# Shaping an antibody Fv against a bacterial substrate-binding domain

The starting design was an antibody Fv modelled against a largely helical surface of a substrate-binding domain-containing protein from Gammaproteobacteria. No binding experiments lie behind this account; every structure and every effect was computed.

Target sequence: GHQRIALLGENNNQAFILQRRNGFLDALREAGLSDAWLRSVPATRRGGYQATLELLRLPEPPTAIITDCNTHGDGAAMALAHLGRLT

Starting design: VH: QVQLVQSGAEVRKPGASTKVSCKASGYTFTKHYMHWVRQAPGQGLEWMGIILPANGKTTYAQKLQGRVTMTRDTSTSTVYMELSSLRSEDTAVYYCARENYDKATGEIFLDYWGQGTLVTVSS VL: QSVLTQPSSVSGTPGQRVTISCSGSSSDIIDDGVNWYQQLPGTAPKLLIYGNNLRPSGVPDRFSGSKSGTSASLAISGLQSEDEADYYCAAWDFDFFRWVFGGGTKLTVL

Predicted complex (target, then binder):
Amino acid sequence: GHQRIALLGENNNQAFILQRRNGFLDALREAGLSDAWLRSVPATRRGGYQATLELLRLPEPPTAIITDCNTHGDGAAMALAHLGRLT
Amino acid sequence: QVQLVQSGAEVRKPGASTKVSCKASGYTFTKHYMHWVRQAPGQGLEWMGIILPANGKTTYAQKLQGRVTMTRDTSTSTVYMELSSLRSEDTAVYYCARENYDKATGEIFLDYWGQGTLVTVSS
Amino acid sequence: QSVLTQPSSVSGTPGQRVTISCSGSSSDIIDDGVNWYQQLPGTAPKLLIYGNNLRPSGVPDRFSGSKSGTSASLAISGLQSEDEADYYCAAWDFDFFRWVFGGGTKLTVL
């Protein structure tokens, strides 16, 4: 059911990273969903944290966030906790 | 006004456990991480771990992994730190500290601290 | 693992400006945003500076922070006798998901 889905992807050009990104984009296209919340960030907890803070400040923030690695996930969770979005 | 009030001083023998409480007031308890930091006599500050009261998720300092447990009770706005298998080097003042962040920059800091709880481990 | 290193002590006389350094093992830990905490004798630490140079409400502007490369600094201008305390730099290490504290600096007001 989510309409605005973010992906925090690694910001390098390794083949599996690009394949993962393209798979996500294909899934969005098949579902008729926007890619406006795709972010390429360093594979660090800081990267996930700052990207998530930025995304949630948008006029139309994402309703779901998908992370491509544990470090992005940990950073995103901290940002969500600060914004009072974790339960 | 934000307040963190900790339980009183304790004396324990080596091998025992201690459980220190930290009661929060003056803010939304579930919206802020809580940290535990200890300070041995005459020494610096040592981070012990972090808990998010909303869901109870924790991360502990690697050197304390296996001996420390942090929990919370949202109905009383209280965080607990339990340290087991106590040694003389665990003698310290134990502090809880509330995490906050700057909305504009994302910068993270510990803005309010409890008064500290002295735990003495002596044979 | 990230490390923050401080001198063990500094001293100054009333009215002087003193600085306390905080050297990081890399620029990454300094770029994570250095906090400074004051600990008066027998009390809990109190936040003075966060994000290297930001001052929370209620902290006098004679306390200031800065960074350069792998170092952060706390400056105290107009030194007062009540500034005699231990001062700790600290940073949240995102890579290891923990707070890193410097060893502390004892400030003596002569």
């Amino acid at each position: 059911g989510h309409q605005r889905i973010a992906l925090l992807g690694e910001n390098n050009n390794q083949a599996f990273i690009l394949q993962r990104r393209n798979g996500f984009l294909d899934a969005l296209r098949e579902a008729g969903l926007s890619d406006a919340w795709l972010r390429s960030v360093p594979a660090t907890r800081r990267g996930g944290y700052q990207a998530t803070l930025e995304l949630l400040r948008l006029p139309e923030p994402p309703t779901a966030i998908i992370t491509d690695c544990n470090t992005h996930g940990d950073g995103a969770a901290m940002a969500l906790a600060h914004l009072g979005r974790l339960t | 006004q934000v307040q963190l009030v900790q339980s009183g001083a304790e004396v324990r023998k080596p091998g025992a456990s201690t459980k220190v409480s930290c009661k929060a007031s003056g803010y939304t308890f579930t919206k802020h991480y809580m940290h535990w930091v200890r300070q041995a006599p005459g020494q610096g500050l040592e981070w012990m771990g972090i808990i998010l009261p909303a869901n109870g998720k924790t991360t502990y300092a690697q050197k304390l992994q296996g001996r420390v447990t942090m929990t919370r009770d949202t109905s009383t706005s209280t965080v607990y730190m339990e340290l087991s298998s106590l040694r003389s080097e665990d003698t310290a003042v134990y502090y809880c500290a509330r995490e906050n962040y700057d909305k504009a920059t994302g910068e993270i800091f510990l803005d309010y601290w409890g008064q500290g709880t002295l735990v003495t481990v002596s044979s | 693992q990230s490390v923050l290193t401080q001198p063990s002590s500094v001293s100054g006389t009333p009215g002087q400006r003193v600085t306390i350094s905080c050297s990081g093992s890399s620029s990454d830990i300094i770029d994570d945003g250095v906090n400074w905490y004051q600990q008066l004798p027998g009390t809990a630490p109190k936040l003075l500076i966060y994000g290297n140079n930001l001052r929370p409400s209620g902290v006098p502007d004679r306390f200031s922070g800065s960074k350069s490369g792998t170092s952060a600094s706390l400056a105290i201008s107009g030194l007062q006798s009540e500034d005699e305390a231990d001062y700790y730099c600290a940073a949240w290490d995102f890579d290891f998901f923990r707070w890193v504290f410097g060893g502390g600096t004892k400030l003596t007001v002569l």

Residues are numbered sequentially along each chain, not by an antibody numbering scheme. Heavy-chain Y33, L52, Y101 and I108 covered a patch formed by target Y49, M78, A81, H82 and L86, while heavy-chain E99 hydrogen-bonded to target H82. The backbone of CDR-H3 reached target Y49 and R57. Light-chain W92 lay against target M78, and light-chain D32, F94, D95 and F97 gathered around target R45 and R46.

Each round made one replacement in the running best and was judged against it.

## CDR-L2 and the heavy-chain loops near target H82

The first round tried light-chain L54->I, at a CDR-L2 leucine with no lasting contact to the target. Predicted affinity was essentially unchanged, and the starting design remained the running best. The isoleucine made no lasting contact either, so this swap between similar side chains probably went unfelt at the interface.

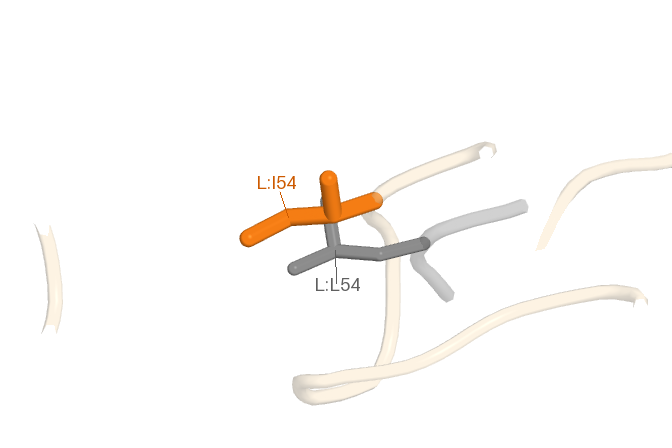
Light-chain L54->I, with the old side chain in gray and the new one in orange; target residues, blue in these close-ups, are too distant to appear here. In every panel, a dashed line is a polar contact in that particular model; the text counts only contacts that most of the models share.

Heavy-chain Y101->Q replaced a CDR-H3 tyrosine that rested against target H82. Predicted affinity fell, and the tyrosine stayed. The variant could not be placed reliably on the target. A flexible, polar glutamine may have been a poor packing partner for the histidine ring.

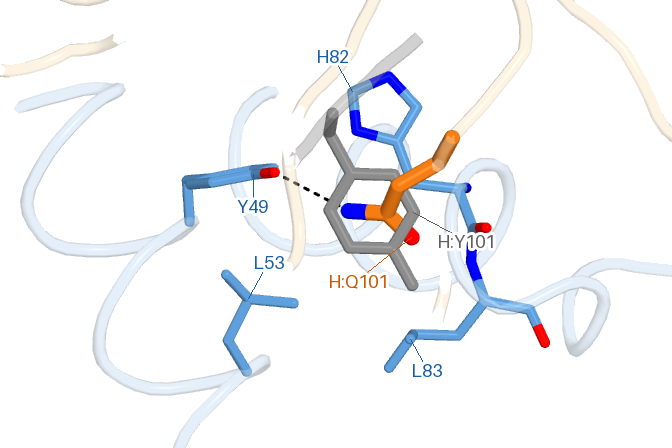
Heavy-chain Y101->Q, with target Y49, L53, H82 and L83.

The same tyrosine beside target H82 was next exchanged for a small, branched residue, in heavy-chain Y101->V. Predicted affinity held about level, and the running best was kept. Valine still touched target H82, while heavy-chain K103 gained packing against target L83 and the backbone of heavy-chain A104 hydrogen-bonded to target R57. These additions may have made up for the missing ring.

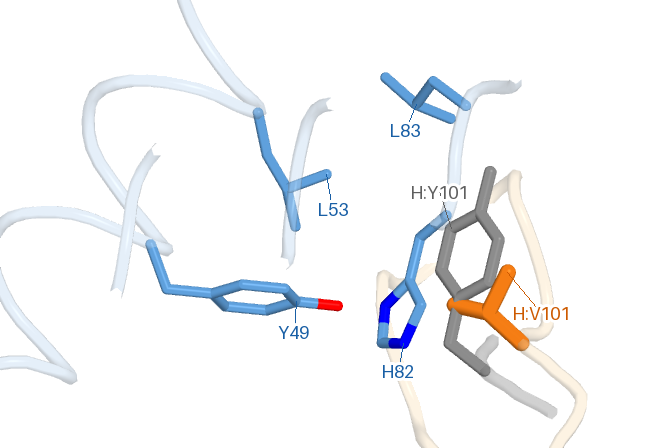
Heavy-chain Y101->V, with target Y49, L53, H82 and L83.

Heavy-chain Y101->L offered target H82 a longer aliphatic partner in place of the tyrosine. This time predicted affinity fell, and the replacement was dropped. No dependable binding arrangement emerged. Since valine was tolerated, hydrophobicity alone could not be the rule; shape may have mattered, but the contacts do not explain the difference.

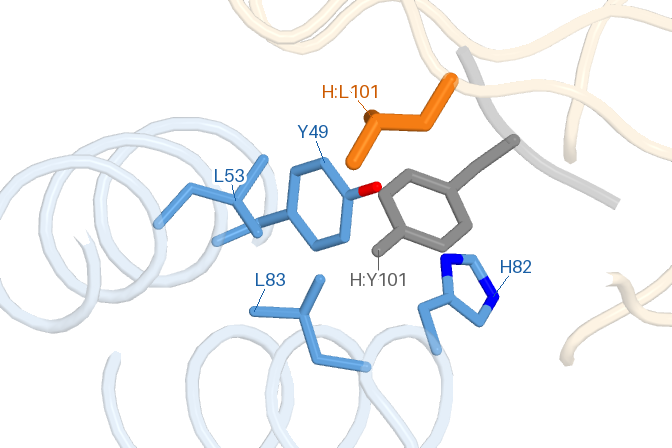
Heavy-chain Y101->L, with target Y49, L53, H82 and L83.

In CDR-H2, heavy-chain L52->V shortened a leucine that lay against target A81 and L86. The result was a fall in predicted affinity, so leucine was retained. The variant's position on the target was uncertain. Valine, one carbon smaller and branched nearer the backbone, perhaps could not reach this nonpolar patch.

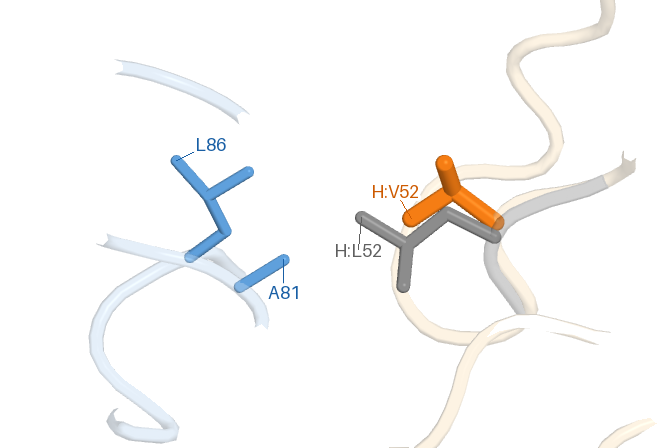
Heavy-chain L52->V laid onto the earlier design's pose, with target A81 and L86.

## CDR-L3 and the rim of CDR-H1

Light-chain F94->D put an acid in place of a phenylalanine nestled against target R45, R46 and Y49. Predicted affinity fell, and the running best stood. The modelling settled on no clear complex. Nearby arginines can make an acid look attractive, but their flat guanidinium groups and long stems also pack well against aromatic rings, and that packing was probably worth more here.

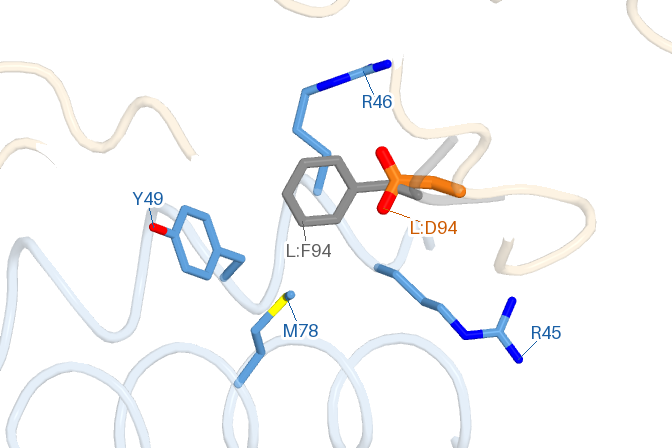
Light-chain F94->D laid onto the earlier design's pose, with target R45, R46, Y49 and M78.

Light-chain F96->G removed the side chain of a CDR-L3 phenylalanine that had no lasting hold on the target. Predicted affinity rose, and this variant became the running best. The glycine only grazed target R45, too little to explain the gain. Losing an idle ring, or gaining glycine's backbone freedom, may have let the loop settle better. In keeping with that idea, the backbone of light-chain F94 now hydrogen-bonded to target R45.

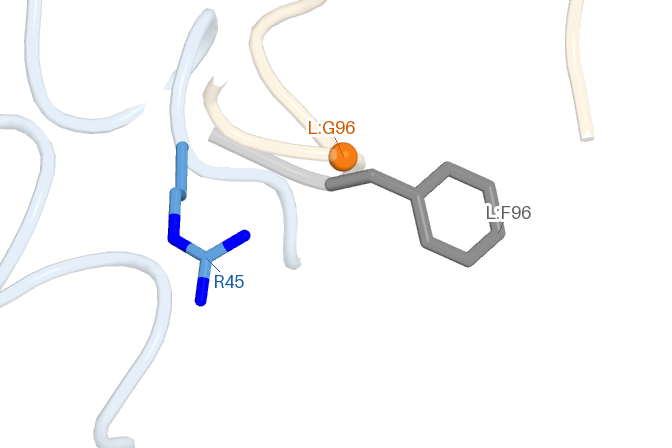
Light-chain F96->G, with target R45.

Heavy-chain K31->S altered a CDR-H1 lysine that, in the new running best, leaned against target G84. Predicted affinity fell sharply, and the lysine was kept. No trustworthy placement was found for the variant. Serine may have been too short to reach the target, though so modest a contact hardly accounts for so large a loss.

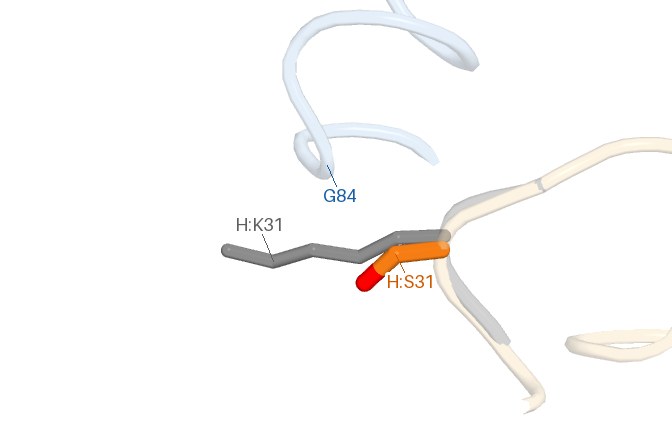
Heavy-chain K31->S laid onto the earlier design's pose, with target G84.

Light-chain F94->L returned to the phenylalanine that lay against target R45, R46 and Y49 and bonded to R45 through its backbone. A steep fall in predicted affinity followed, and the replacement was discarded. The Fv lacked a well-defined position. Taken with the aspartate result, this suggested that the site favored a broad, flat ring, and that nonpolar character was not enough.

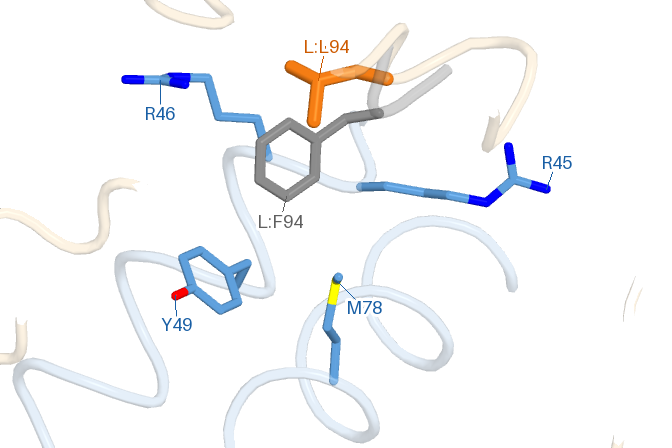
Light-chain F94->L laid onto the earlier design's pose, with target R45, R46, Y49 and M78.

## Around target H82 and R45

Heavy-chain Y101->F removed only the hydroxyl from the tyrosine resting on target H82. Predicted affinity barely moved, and tyrosine remained in the running best. Phenylalanine packed against target H82 and also L83. The hydroxyl therefore seemed dispensable in this design, and the added contact brought no evident benefit.

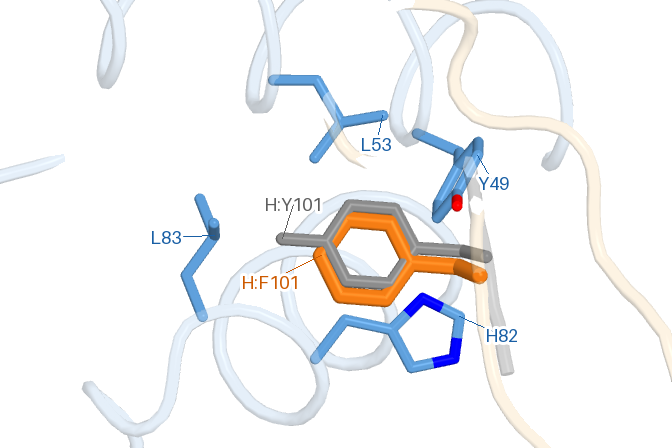
Heavy-chain Y101->F, with target Y49, L53, H82 and L83.

Light-chain F97->I exchanged another CDR-L3 ring, this one lying against target R45. Predicted affinity fell, so the phenylalanine stayed. Isoleucine still touched target R45, but keeping a partner need not preserve the quality of a contact. An aliphatic side chain offers less flat surface and no cation–π attraction, which may explain the loss.

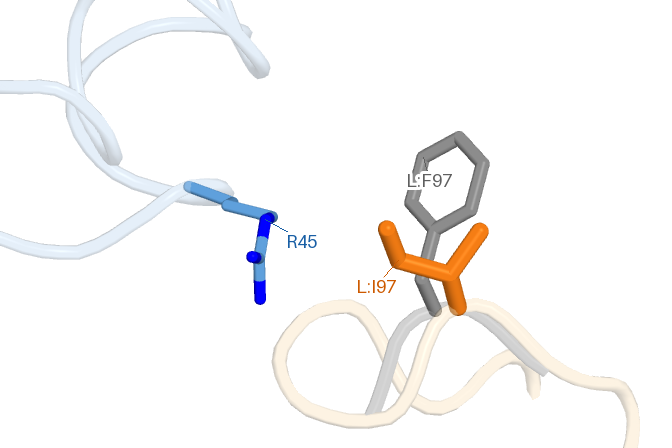
Light-chain F97->I, with target R45.

In CDR-L1, light-chain D31->W put a bulky aromatic residue where an aspartate had made no persistent target contact. Predicted affinity fell a long way, and the running best was unchanged. The variant yielded no reliable complex, and direct contacts do not explain why. One possibility is that tryptophan disturbed the loop carrying light-chain D32, the salt-bridge partner of target R46.

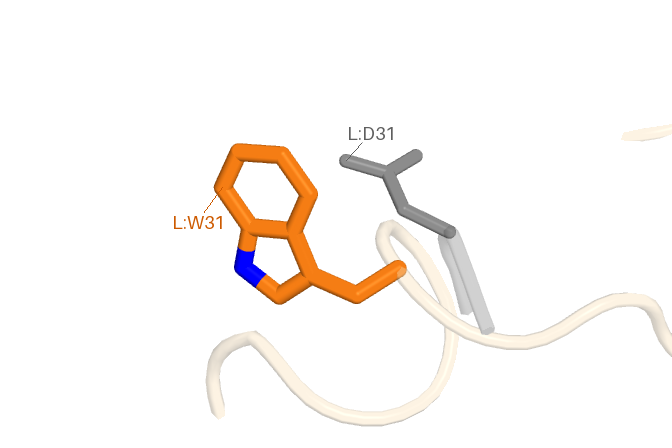
Light-chain D31->W, with no target residue near enough to be drawn.

Heavy-chain E99->K reversed the charge of the CDR-H3 glutamate that hydrogen-bonded to target H82. The fall in predicted affinity was large, and glutamate was retained. The modelling could not seat this variant with confidence. A carboxylate can accept a hydrogen bond from histidine, whereas a charged lysine can only donate, so the replacement probably broke that pairing.

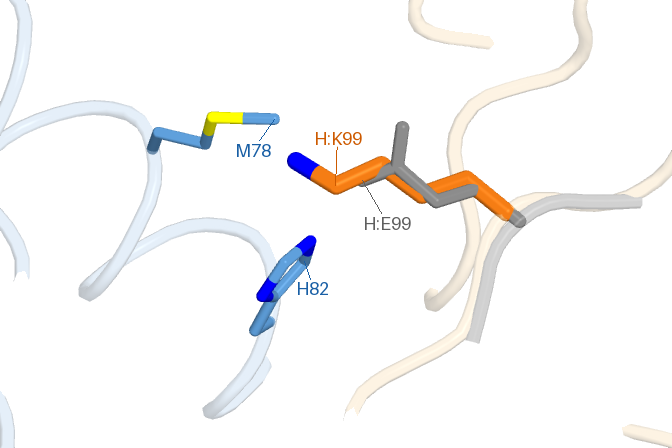
Heavy-chain E99->K laid onto the earlier design's pose, with target M78 and H82.

Heavy-chain I108->E introduced a charge at an isoleucine tucked against target Y49, M78 and H82. Predicted affinity dropped steeply, and the variant was set aside. Its binding arrangement was unresolved. Glutamate would probably have had to shed water to enter this largely nonpolar spot, while also giving up the isoleucine's packing.

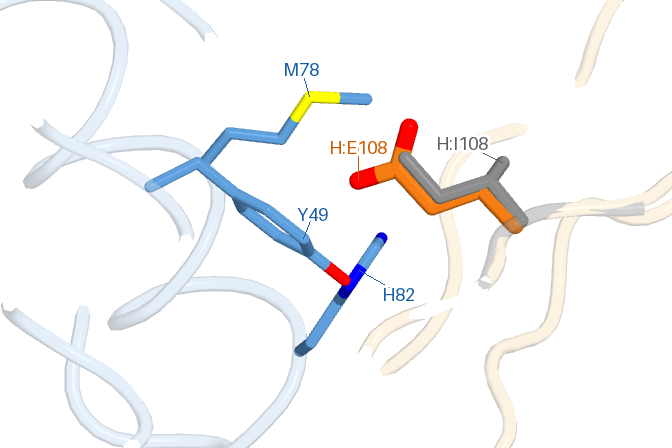
Heavy-chain I108->E laid onto the earlier design's pose, with target Y49, M78 and H82.

Light-chain F94->E placed a longer acid at the phenylalanine contacting target R45, R46 and Y49. Here predicted affinity fell heavily, and the ring was kept. Again there was no dependable placement. Aspartate, leucine and glutamate had all scored poorly as stand-ins, strengthening the inference that aromatic packing mattered at this position.

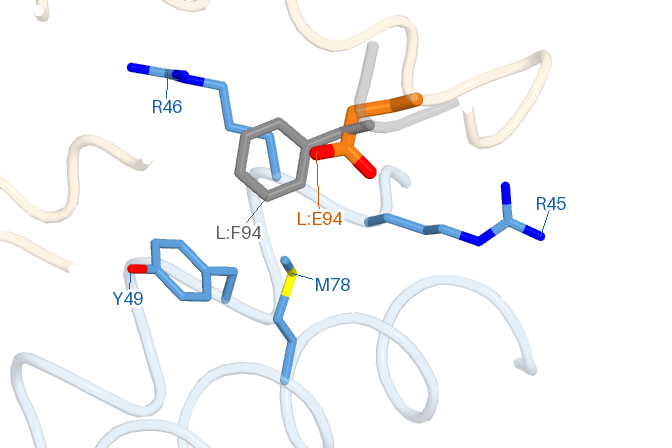
Light-chain F94->E laid onto the earlier design's pose, with target R45, R46, Y49 and M78.

## CDR-H1 and CDR-H3 across the target helices

Heavy-chain Y33->W enlarged a CDR-H1 tyrosine that sat against target M78, A81 and H82. Predicted affinity fell markedly, leaving the running best in place. No convincing complex was obtained. Tryptophan is also aromatic, but its wider double ring may not have fitted a space that suited tyrosine.

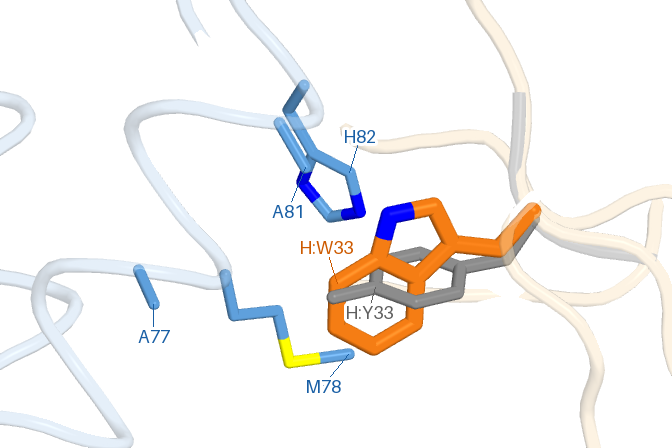
Heavy-chain Y33->W laid onto the earlier design's pose, with target A77, M78, A81 and H82.

Heavy-chain Y33->P put proline in place of that same tyrosine over target M78, A81 and H82. This too brought a large fall in predicted affinity and was not carried forward. The variant's docking remained uncertain. Proline lacks the tyrosine's reach and constrains the backbone, so the two replacements together pointed to a need for a close steric match.

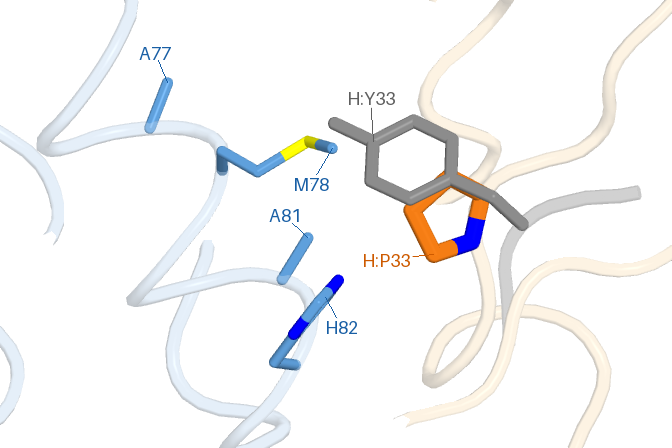
Heavy-chain Y33->P, with target A77, M78, A81 and H82.

Heavy-chain G106->D added an acidic side chain to a CDR-H3 glycine whose backbone hydrogen-bonded to target Y49. Predicted affinity rose strongly, and the variant became the running best. The aspartate formed a salt bridge with target R57 in place of the bond to Y49. Heavy-chain Y101 also gained a hydrogen bond to target R57, and light-chain D95 gained packing against target T44. The acid probably helped because it met a positive charge without displacing any packing side chain.

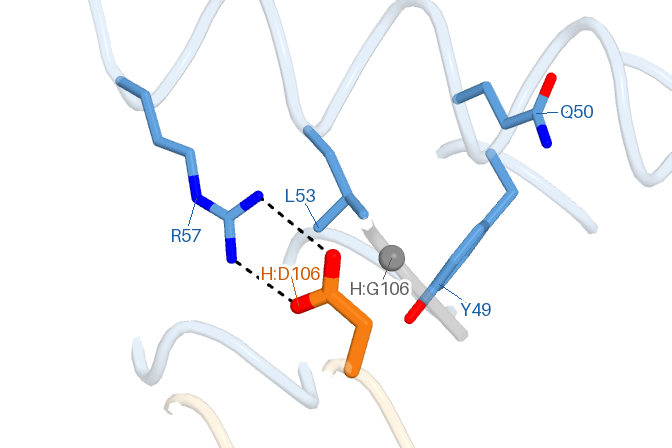
Heavy-chain G106->D, with target Y49, Q50, L53 and R57.

## The resulting interface

The best design overall carried light-chain F96->G + heavy-chain G106->D. Its predicted affinity was far above that of the start, although the modelled interface was only moderately certain.

Final design: VH: QVQLVQSGAEVRKPGASTKVSCKASGYTFTKHYMHWVRQAPGQGLEWMGIILPANGKTTYAQKLQGRVTMTRDTSTSTVYMELSSLRSEDTAVYYCARENYDKATDEIFLDYWGQGTLVTVSS VL: QSVLTQPSSVSGTPGQRVTISCSGSSSDIIDDGVNWYQQLPGTAPKLLIYGNNLRPSGVPDRFSGSKSGTSASLAISGLQSEDEADYYCAAWDFDGFRWVFGGGTKLTVL

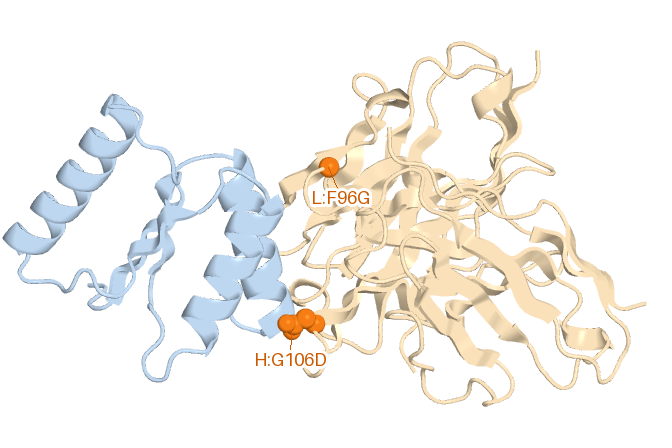
The whole final complex, with the target in pale blue, the binder in pale orange and the side chains that differ from the start as orange spheres.

## What this target wants from a binder

Around target M78, A81, H82 and L86, the predictions favored closely fitted packing: tyrosine at heavy-chain 33, leucine at heavy-chain 52 and isoleucine at heavy-chain 108, with heavy-chain E99 as a hydrogen-bond partner for H82. Heavy-chain 101 accepted tyrosine, phenylalanine or valine, but not glutamine or leucine. Those comparisons preceded the tyrosine's bond to target R57 and might differ in the final design.

At target R45, R46 and Y49, the predictions favored aromatic rings at light-chain 94 and 97, with glycine preferred to phenylalanine at light-chain 96. At target R57, they favored aspartate at heavy-chain 106. The final model also had light-chain D32 paired with target R46, light-chain D95 bonded to target R45 and R46, light-chain W92 against target M78, and heavy-chain K57 engaging target N70 and D74, though none of these positions was varied.

The computed results argued against trading packing side chains for acids, reversing the charge at heavy-chain 99, shortening heavy-chain K31 or L52, and placing tryptophan at heavy-chain 33 or light-chain 31. They favored a binder that kept its fitted rings and nonpolar contacts, and added negative charge where it could reach an arginine without sacrificing them.